# A nanobody against the antitoxin RelB

The target is the addiction module antitoxin RelB from the Parcubacteria group, possibly a single domain of it.

Target sequence: MAQPQTGVEIKYHPLVFRVDIPKLDKAVRERIKISIEKKLAIAPLLYGIPLRNELRPLRKVRIGDYRILFLLEDMEVFIIAIGNRKEIYKLTKKRIQVYTIW

Starting nanobody, numbered sequentially rather than by an antibody scheme: EVQLVESGGGLVRAGGSLRLSCAASLRSEELRFRIMGWFRQDPGKEREFVAAIIMLLSRTSYPDSVKGRFTISKDNARNAVYLQMNNLKPEDTAVYYCAVGNKNPSDPESYDYWGQGTQVTVSS

In silico complex, binder last:
């Protein structure tokens, strides 16, 4: 993935490349790549929709039936998960390995 | 292998404040998926949960005994967490330990790595 030149750094959870991307067909991969480059690398606050409750302060970008869930912090976009809208939120909760017993 | 270094302990009068720091040697990419916590211990007693932060979400947890008086925060650039302790009481006197773990923030057995501890003494 290309690095942004606007001071926003893009990083990925390791399972994005090992698990999430391989599940996607080629056309969907390309649409997601473009969205990362044209939206998240440029204006993540503008294009990222805040999530609620136990997934705060994560944000999402919608790409058809797919979602990119990410954390924006300190000029960094950290992509946590990419997947279908029907499963992405449950997947993300498991992936962040965080107890919510508060 | 993770090393944790606490600093900022000392002697303070009741009602005073102290700020503890804990720097971790773990890579920032790894640390963000962990819980960092503070525990305290008197000689001969078990460690008591004081504060924890879920690094990824910046979500915090405290027991009732310190809630409203203590605040845990993080500094991603320094791979560090801080414990701001306000309105200190003599019963807050203890050795304070920084720790890195997973899962249950209030359970010391959920923490894999521990610092050496820093003494906090609150005089009346």
């Amino acid at each position: 993935m290309a690095q942004p030149q606007t001071g926003v750094e893009i990083k990925y959870h390791p399972l994005v490349f090992r698990v999430d991307i391989p599940k996607l067909d080629k056309a969907v991969r390309e649409r997601i790549k473009i969205s990362i480059e044209k939206k998240l690398a440029i204006a993540p606050l503008l294009y990222g929709i805040p999530l609620r409750n136990e997934l705060r302060p994560l944000r999402k970008v919608r790409i058809g039936d797919y979602r990119i869930l990410f954390l924006l912090e300190d000029m960094e976009v950290f992509i946590i998960a990419i997947g279908n809208r029907k499963e992405i939120y449950k997947l993300t909760k498991k992936r962040i390995q965080v107890y919510t017993i508060w | 292998e993770v090393q944790l270094v606490e600093s900022g302990g000392g002697l303070v009068r009741a009602g005073g404040s102290l700020r503890l720091s804990c720097a971790a040697s773990l890579r920032s990419e790894e640390l963000r998926f962990r819980i960092m916590g503070w525990f305290r211990q008197d000689p001969g007693k078990e460690r008591e949960f004081v504060a924890a932060i879920i690094m990824l979400l910046s979500r915090t947890s405290y027991p009732d005994s310190v809630k409203g008086r203590f605040t845990i925060s993080k500094d991603n650039a320094r791979n560090a967490v801080y414990l701001q302790m306000n309105n200190l009481k003599p019963e807050d006197t203890a050795v304070y330990y920084c720790a890195v773990g997973n899962k249950n923030p209030s359970d010391p057995e959920s923490y894999d790595y521990w610092g050496q501890g820093t003494q906090v003494t609150v005089s009346s």

All structures and binding effects here are computed, and none has been tested experimentally.

## CDR2, CDR3 and the target's tail

The first step puts valine in place of the binder's Leu56, tyrosine in place of Arg59 and histidine in place of Pro105. Leu56 rests on target Phe78, Ile80 and Ile96; Arg59 hydrogen-bonds to the backbone of target Asn53 and Glu54; Pro105 touches target Ile101 and Trp102. Given these substitutions, the variant is expected to fall short of the starting design in binding. No reliable pose emerges, and the loss cannot be assigned to one change.

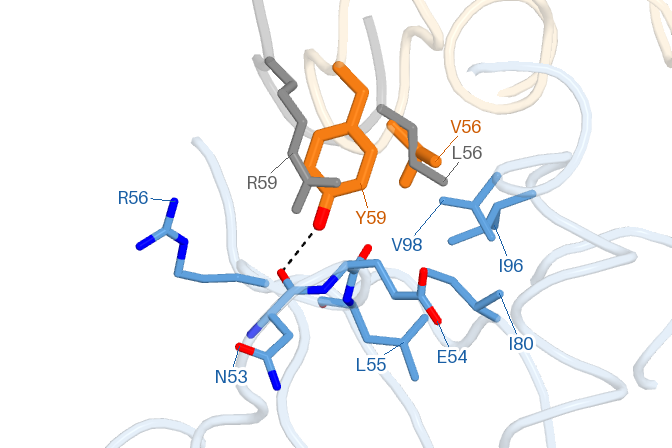
Tyrosine for Arg59 and valine for Leu56 near target Glu54, Ile80 and Ile96, with old side chains gray, new ones orange and target residues blue. Only one of the repeated predictions is pictured each time, with dashes for its possible hydrogen bonds; only those that persist from model to model count as bonds in the text.

Next comes tyrosine in place of the binder's Ser106, which has no lasting target contact. With it in place, predicted binding stays about level. The ring finds no steady partner either, and the starting sequence remains the working design.

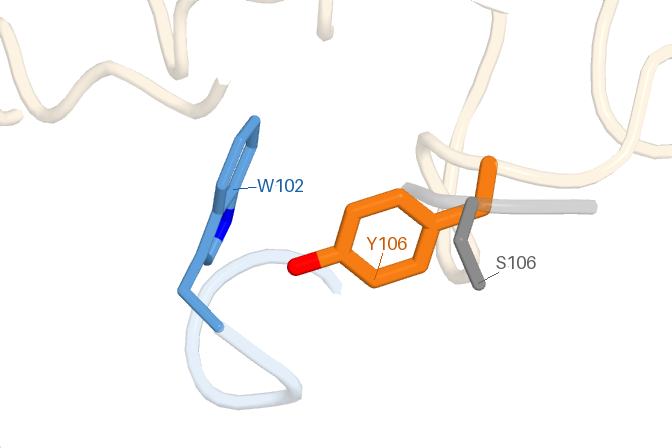
Tyrosine for Ser106, with target Trp102.

The following step returns to the first three binder positions and their contacts, with glycine in place of Leu56, glutamine in place of Arg59 and glycine in place of Pro105. The predicted change in binding is a decrease. The pose is again uncertain; the glycines may both remove packing surface and loosen the loops.

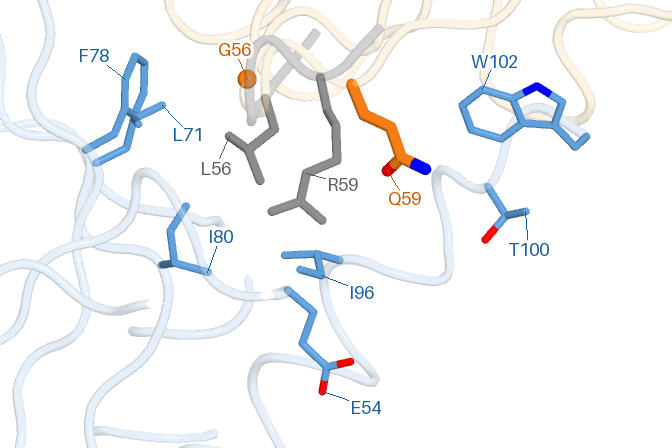
Glutamine for Arg59 and glycine for Leu56, with target Glu54, Phe78, Ile80 and Ile96.

Now the binder takes valine in place of Phe33, tyrosine in place of Asn104 and threonine in place of Asp107. Phe33 lies against target His13 and Phe78, Asn104 touches target Ile101, and Asp107 has no steady partner. This variant, the prediction says, binds better, and it becomes the working design. The pose shifts: Val33 adds target Pro14 to its contacts, Tyr104 adds target Tyr99, and binder Ser28 hydrogen-bonds to target Lys11. Thr107 stays unengaged, so the other two are likelier contributors, though neither is tested alone.

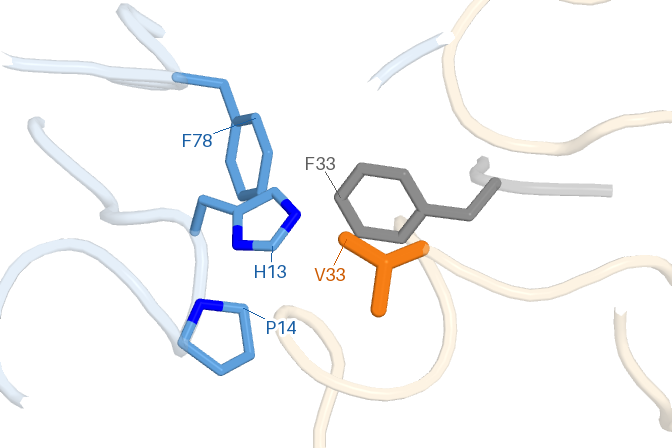
Valine for Phe33, with target His13, Pro14 and Phe78.

The next substitution is tryptophan in place of the binder's Tyr104, which sits against target Tyr99 and Ile101. Given tryptophan, binding is expected to fall far short of the working design's. The model settles on no clear pose, perhaps because the double ring is too bulky here.

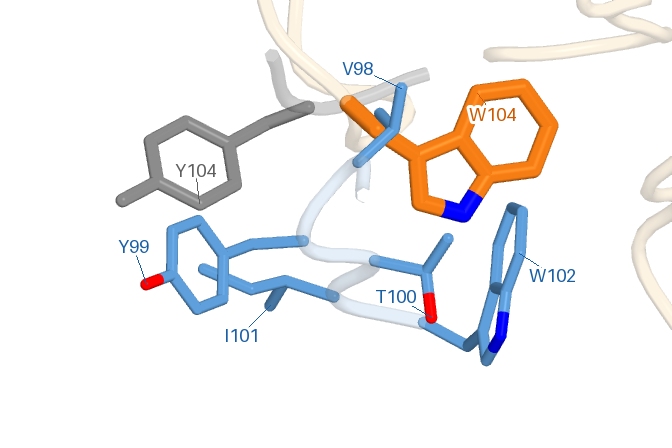
Tryptophan for Tyr104, laid onto the earlier design's pose beside target Tyr99 and Ile101.

Then comes glutamine in place of the binder's Ile54, which touches target Val98. With glutamine in place, predicted binding rises, and the substitution joins the working design. Gln54 hydrogen-bonds to the backbone of target Ile96 and meets target Trp102. Its amide probably helps by satisfying a backbone group, something isoleucine's side chain cannot do.

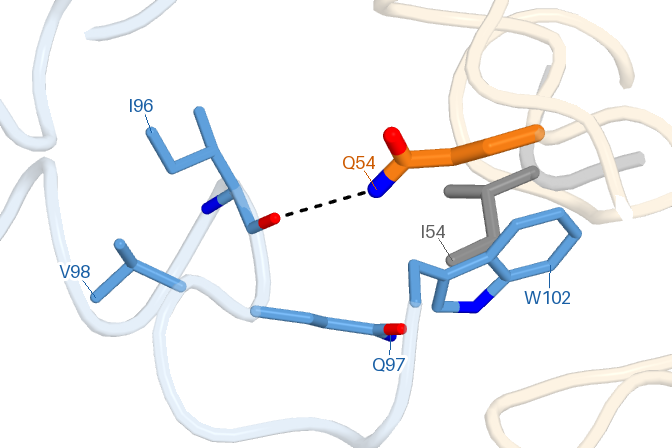
Glutamine for Ile54, with target Ile96, Val98 and Trp102.

## CDR1, CDR2 and the target's strands

This step puts leucine in place of the binder's Arg32, which forms salt bridges with target Glu73 and Glu76 and lies on target Phe78. The predicted change in binding is a large decrease, with no dependable pose. Leucine offers a nonpolar surface for the ring but no charge for the glutamates, which likely explains the loss.

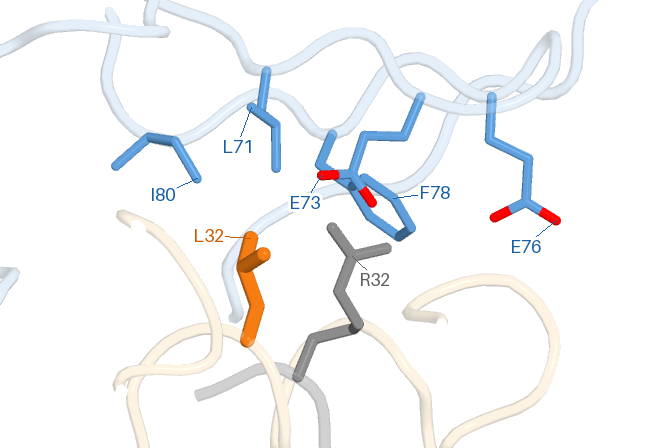
Leucine for Arg32, with target Glu73, Glu76 and Phe78.

Next is lysine in place of the binder's Leu57, which nestles against target Leu71 and Ile96. This variant is modeled to bind far worse, and its placement is unresolved. Burying a charge among nonpolar side chains is costly, and that may be the trouble here.

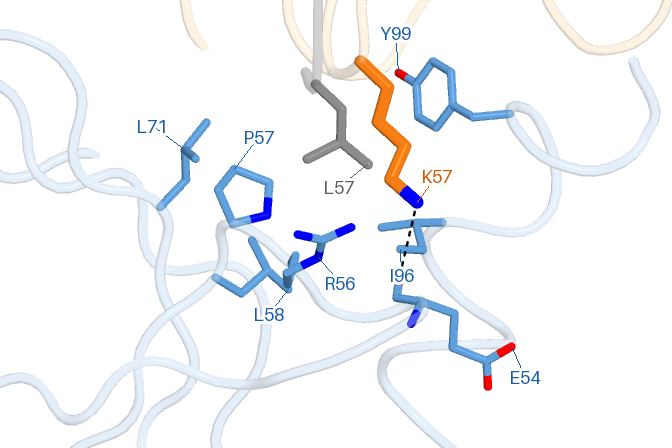
Lysine for Leu57, with target Pro57, Leu58, Leu71 and Ile96.

The binder then takes tyrosine in place of Arg32, phenylalanine in place of Leu57 and lysine in place of Pro105. The first two hold the contacts just described, and Pro105 touches target Trp102. Given this trio, the variant is expected to trail the working design. Tyr32 hydrogen-bonds to target Glu76, Phe57 spreads onto target Pro57, Leu58 and Thr100, and Lys105 still meets target Trp102. The wider packing may not repay the lost salt bridges.

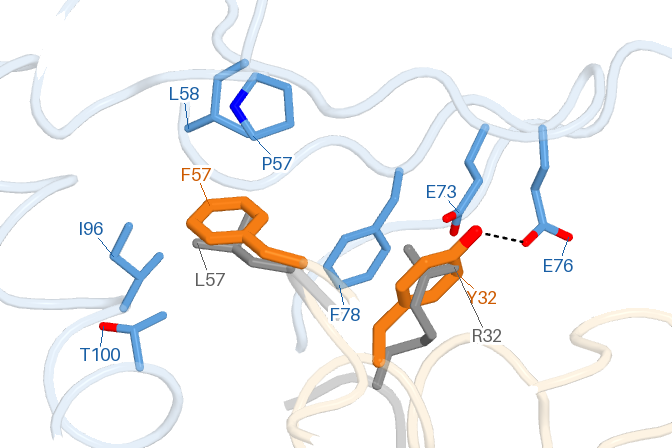
Phenylalanine for Leu57 and tyrosine for Arg32, with target Pro57, Leu58, Glu76 and Phe78.

Another step puts arginine in place of the binder's Glu29, proline in place of Glu30 and alanine in place of Ser58. These respectively touch target Lys11 and Phe78, touch target Pro14, and hydrogen-bond to target Glu73. With the three in place, predicted binding falls steeply, and no convincing pose is found. Repulsion from target Lys11, a constrained loop and a missing hydroxyl are all possible causes.

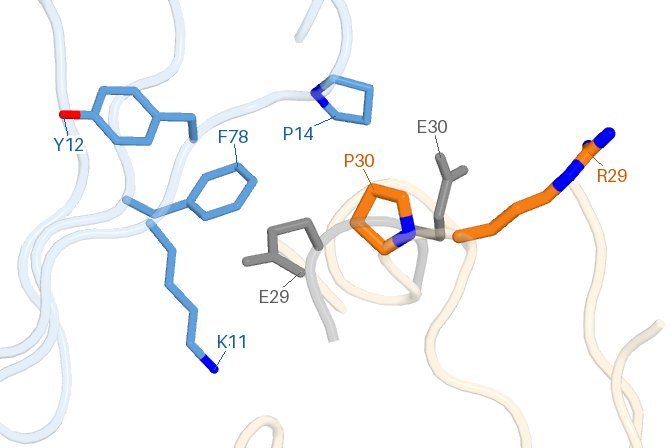
Arginine for Glu29 and proline for Glu30, laid onto the earlier design's pose beside target Lys11, Pro14 and Phe78.

Now aspartate goes in place of the binder's Gln54, the partner of the target's Ile96 backbone and Trp102. The predicted change in binding is a sharp drop, leaving the pose uncertain. Aspartate is shorter, charged and unable to donate a side-chain hydrogen bond, so this site seems to need more than polarity.

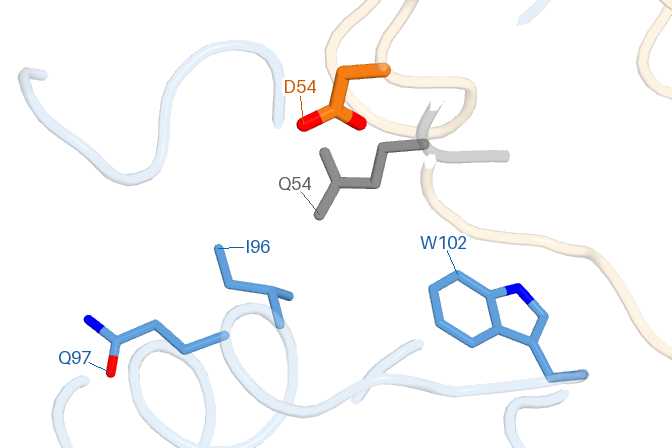
Aspartate for Gln54, with target Ile96, Gln97 and Trp102.

The next variant has tyrosine in place of the binder's Glu29, leucine in place of Arg32 and tyrosine in place of Ala52. Glu29 borders target Lys11 and Phe78, Arg32 pairs with the target glutamates, and Ala52 touches target Trp102. The prediction is that it binds far worse, with no trustworthy pose. Leu32 does this by itself, so little can be learned about the tyrosines.

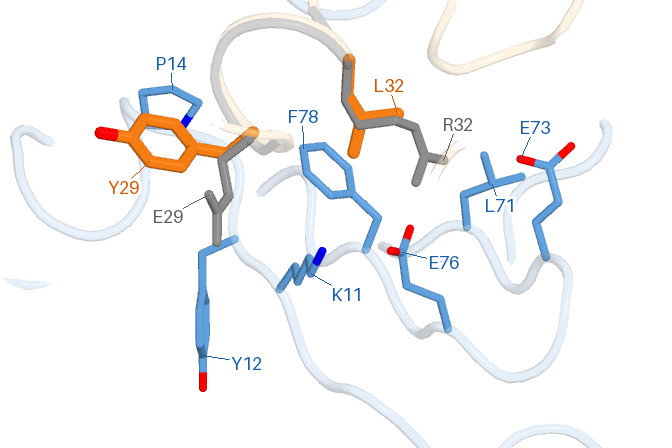
Tyrosine for Glu29 and leucine for Arg32, laid onto the earlier design's pose beside target Lys11, Glu73, Glu76 and Phe78.

Then come valine in place of the binder's Glu29, glycine in place of Ser58 and arginine in place of Lys103. Glu29 borders target Lys11, Ser58 bonds to target Glu73, and Lys103's backbone hydrogen-bonds to target Trp102. Given these changes, binding is expected to fall below the working design's. Val29 keeps glutamate's neighbors without its charge, Gly58 loses its contact, and Arg103 only grazes the target's tail. The lost polar interactions may together account for the decline.

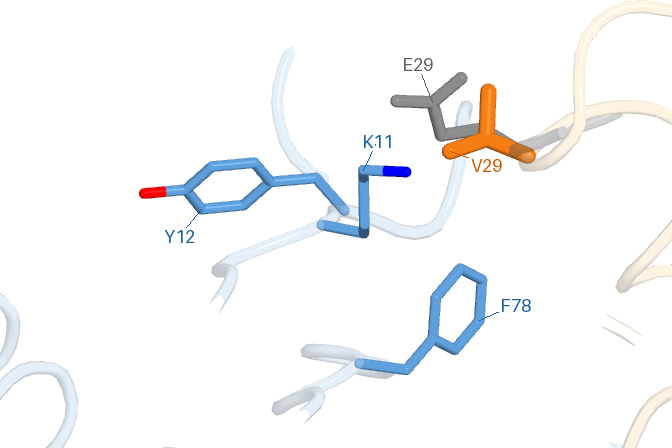
Valine for Glu29, with target Lys11, Tyr12 and Phe78.

Serine now goes in place of the binder's Arg32, with its salt bridges and its contact with target Phe78. With serine in place, predicted binding falls heavily, and the pose is unresolved. A small polar residue fails as leucine does, suggesting that arginine's charge and reach matter.

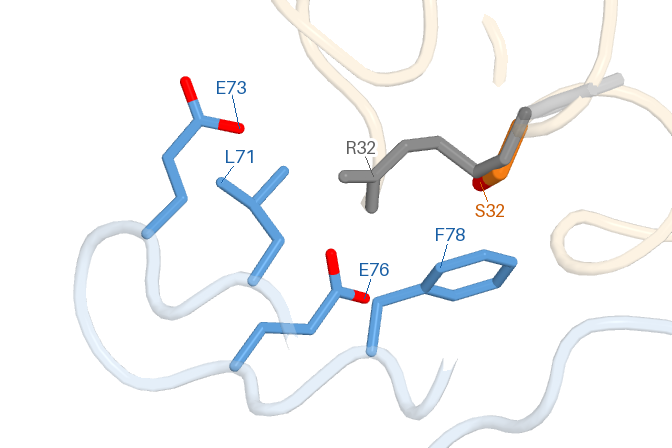
Serine for Arg32, with target Glu73, Glu76 and Phe78.

## Around the target's Trp102

This step puts glutamate in place of the binder's Ile53, which only brushes target Trp102. The predicted change in binding is essentially none, and the working design keeps isoleucine. Glutamate is just as peripheral, which probably explains the tolerance.

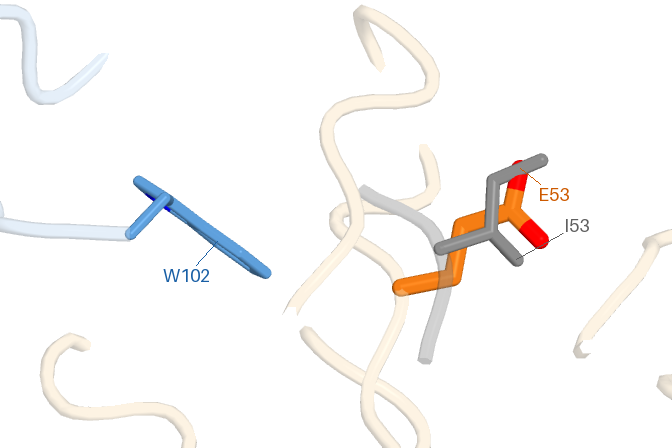
Glutamate for Ile53, with target Trp102.

Next the binder takes valine in place of Ile53, isoleucine in place of Gln54 and lysine in place of Ser61. All three old residues lie near target Trp102, and Gln54 also bonds to the target's Ile96 backbone. This variant is predicted to bind worse. Val53 and Lys61 keep similar contacts, while Ile54 meets target Tyr99 and Trp102 without the hydrogen bond. That fits glutamine's earlier advantage, although the other substitutions may contribute.

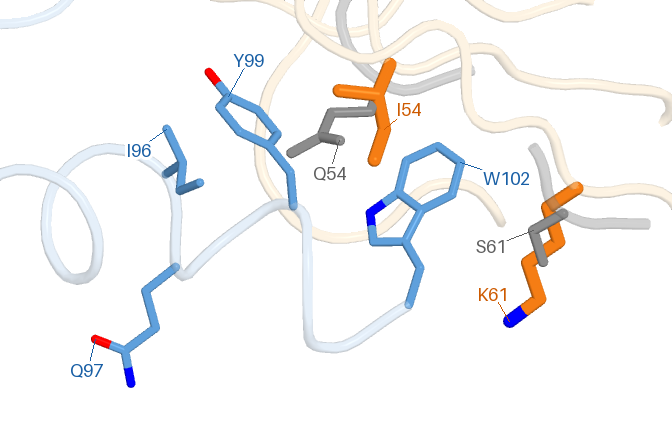
Isoleucine for Gln54 and lysine for Ser61, with target Ile96, Tyr99 and Trp102.

The following step puts lysine in place of the binder's Arg59, phenylalanine in place of Pro105 and tyrosine in place of Ser106. Arg59 and Pro105 touch target Trp102, while Ser106 has no steady partner. Given these substitutions, the variant is expected to surpass the working design, and all three are carried forward. The pose shifts, and Lys59 only skims target Val98. Phe105 lies on target Val98 and Thr100 and forms a backbone-to-backbone hydrogen bond with target Tyr99, while Tyr106 covers target Thr100, Ile101 and Trp102. Tyr106 alone made little difference earlier, so any benefit from it probably depends on its new surroundings.

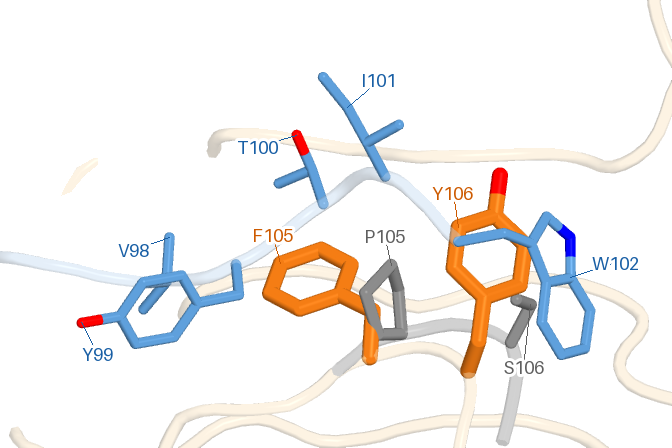
Phenylalanine for Pro105 and tyrosine for Ser106, along target Val98 through Trp102.

Then come leucine in place of the binder's Arg32, threonine in place of Ser61 and phenylalanine in place of Tyr106. Arg32 pairs with target Glu76 and rests on Phe78, Ser61 grazes target Thr100, and Tyr106 spans the target's tail. With these in place, predicted binding falls. Leu32 keeps target Phe78 but loses the salt bridge, Thr61 stays marginal, and Phe106 retains only target Thr100. Either the lost charge or the reduced packing could be responsible.

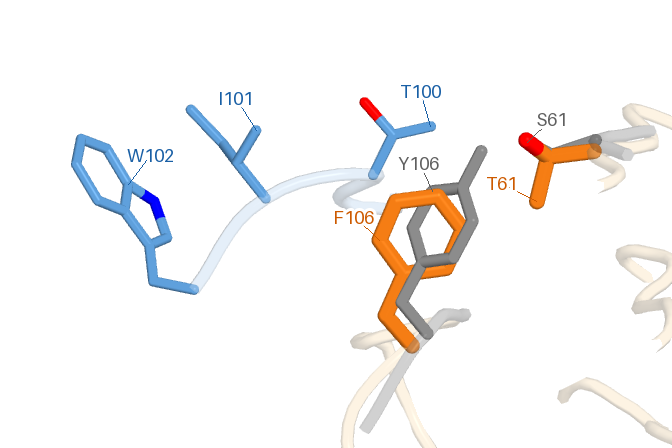
Phenylalanine for Tyr106 and threonine for Ser61, with target Thr100, Ile101 and Trp102.

Another variant has leucine in place of the binder's Glu29, methionine in place of Leu56 and arginine in place of Phe105. Glu29 borders target Lys11 and Phe78, Leu56 rests on target Leu71, Phe78 and Ile80, and Phe105 lies along the target's tail. The predicted change in binding is a large decrease, without a reliable pose. Three separate contact areas change at once, so the cause stays open.

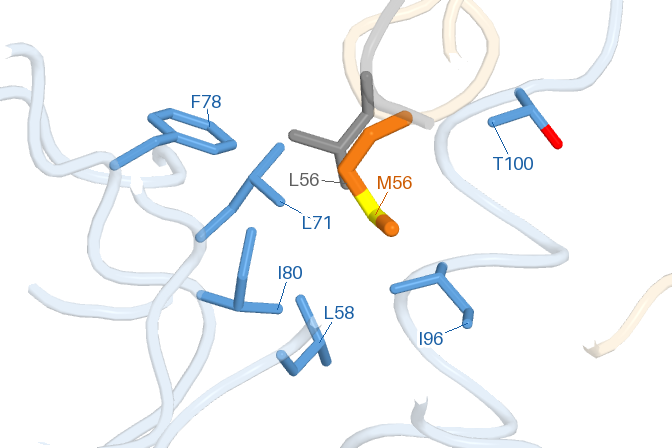
Methionine for Leu56, with target Leu71, Phe78 and Ile80.

## The whole interface

The best design carries Val33, Gln54, Lys59, Tyr104, Phe105, Tyr106 and Thr107. It is predicted to bind far better than the starting nanobody, and its interface is modeled with confidence.

Final sequence: EVQLVESGGGLVRAGGSLRLSCAASLRSEELRVRIMGWFRQDPGKEREFVAAIQMLLSKTSYPDSVKGRFTISKDNARNAVYLQMNNLKPEDTAVYYCAVGNKYFYTPESYDYWGQGTQVTVSS

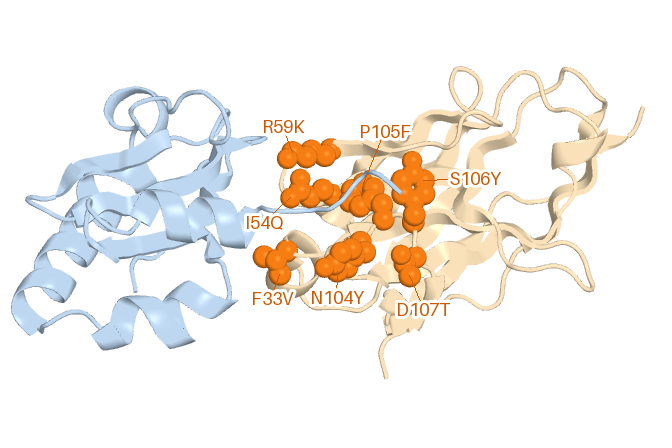
The final complex, with the target pale blue, the binder pale orange and side chains that differ from the start as orange spheres.

On the target's strands, the predictions favor a long, positive binder side chain, Arg32, pairing with target Glu76 and lying across Phe78. They favor leucines at binder positions 56 and 57 against the nonpolar patch of target Leu71, Phe78, Ile80 and Ile96. Binder Val33 fits beside target His13 and Pro14, and Glu29 beside target Lys11, though their support comes only from combined substitutions.

Along the target's tail, the predictions favor backbone hydrogen bonding and aromatic cover. The neutral amide of binder Gln54 reaches target Ile96, Lys103 bonds to the target backbone at Lys94, Gln97 and Tyr99, and the binder's rings at 104 to 106 cover target Val98 through Trp102. The clearest things to avoid in the binder, by these predictions, are an uncharged residue at 32, aspartate at 54, lysine at 57 and tryptophan at 104.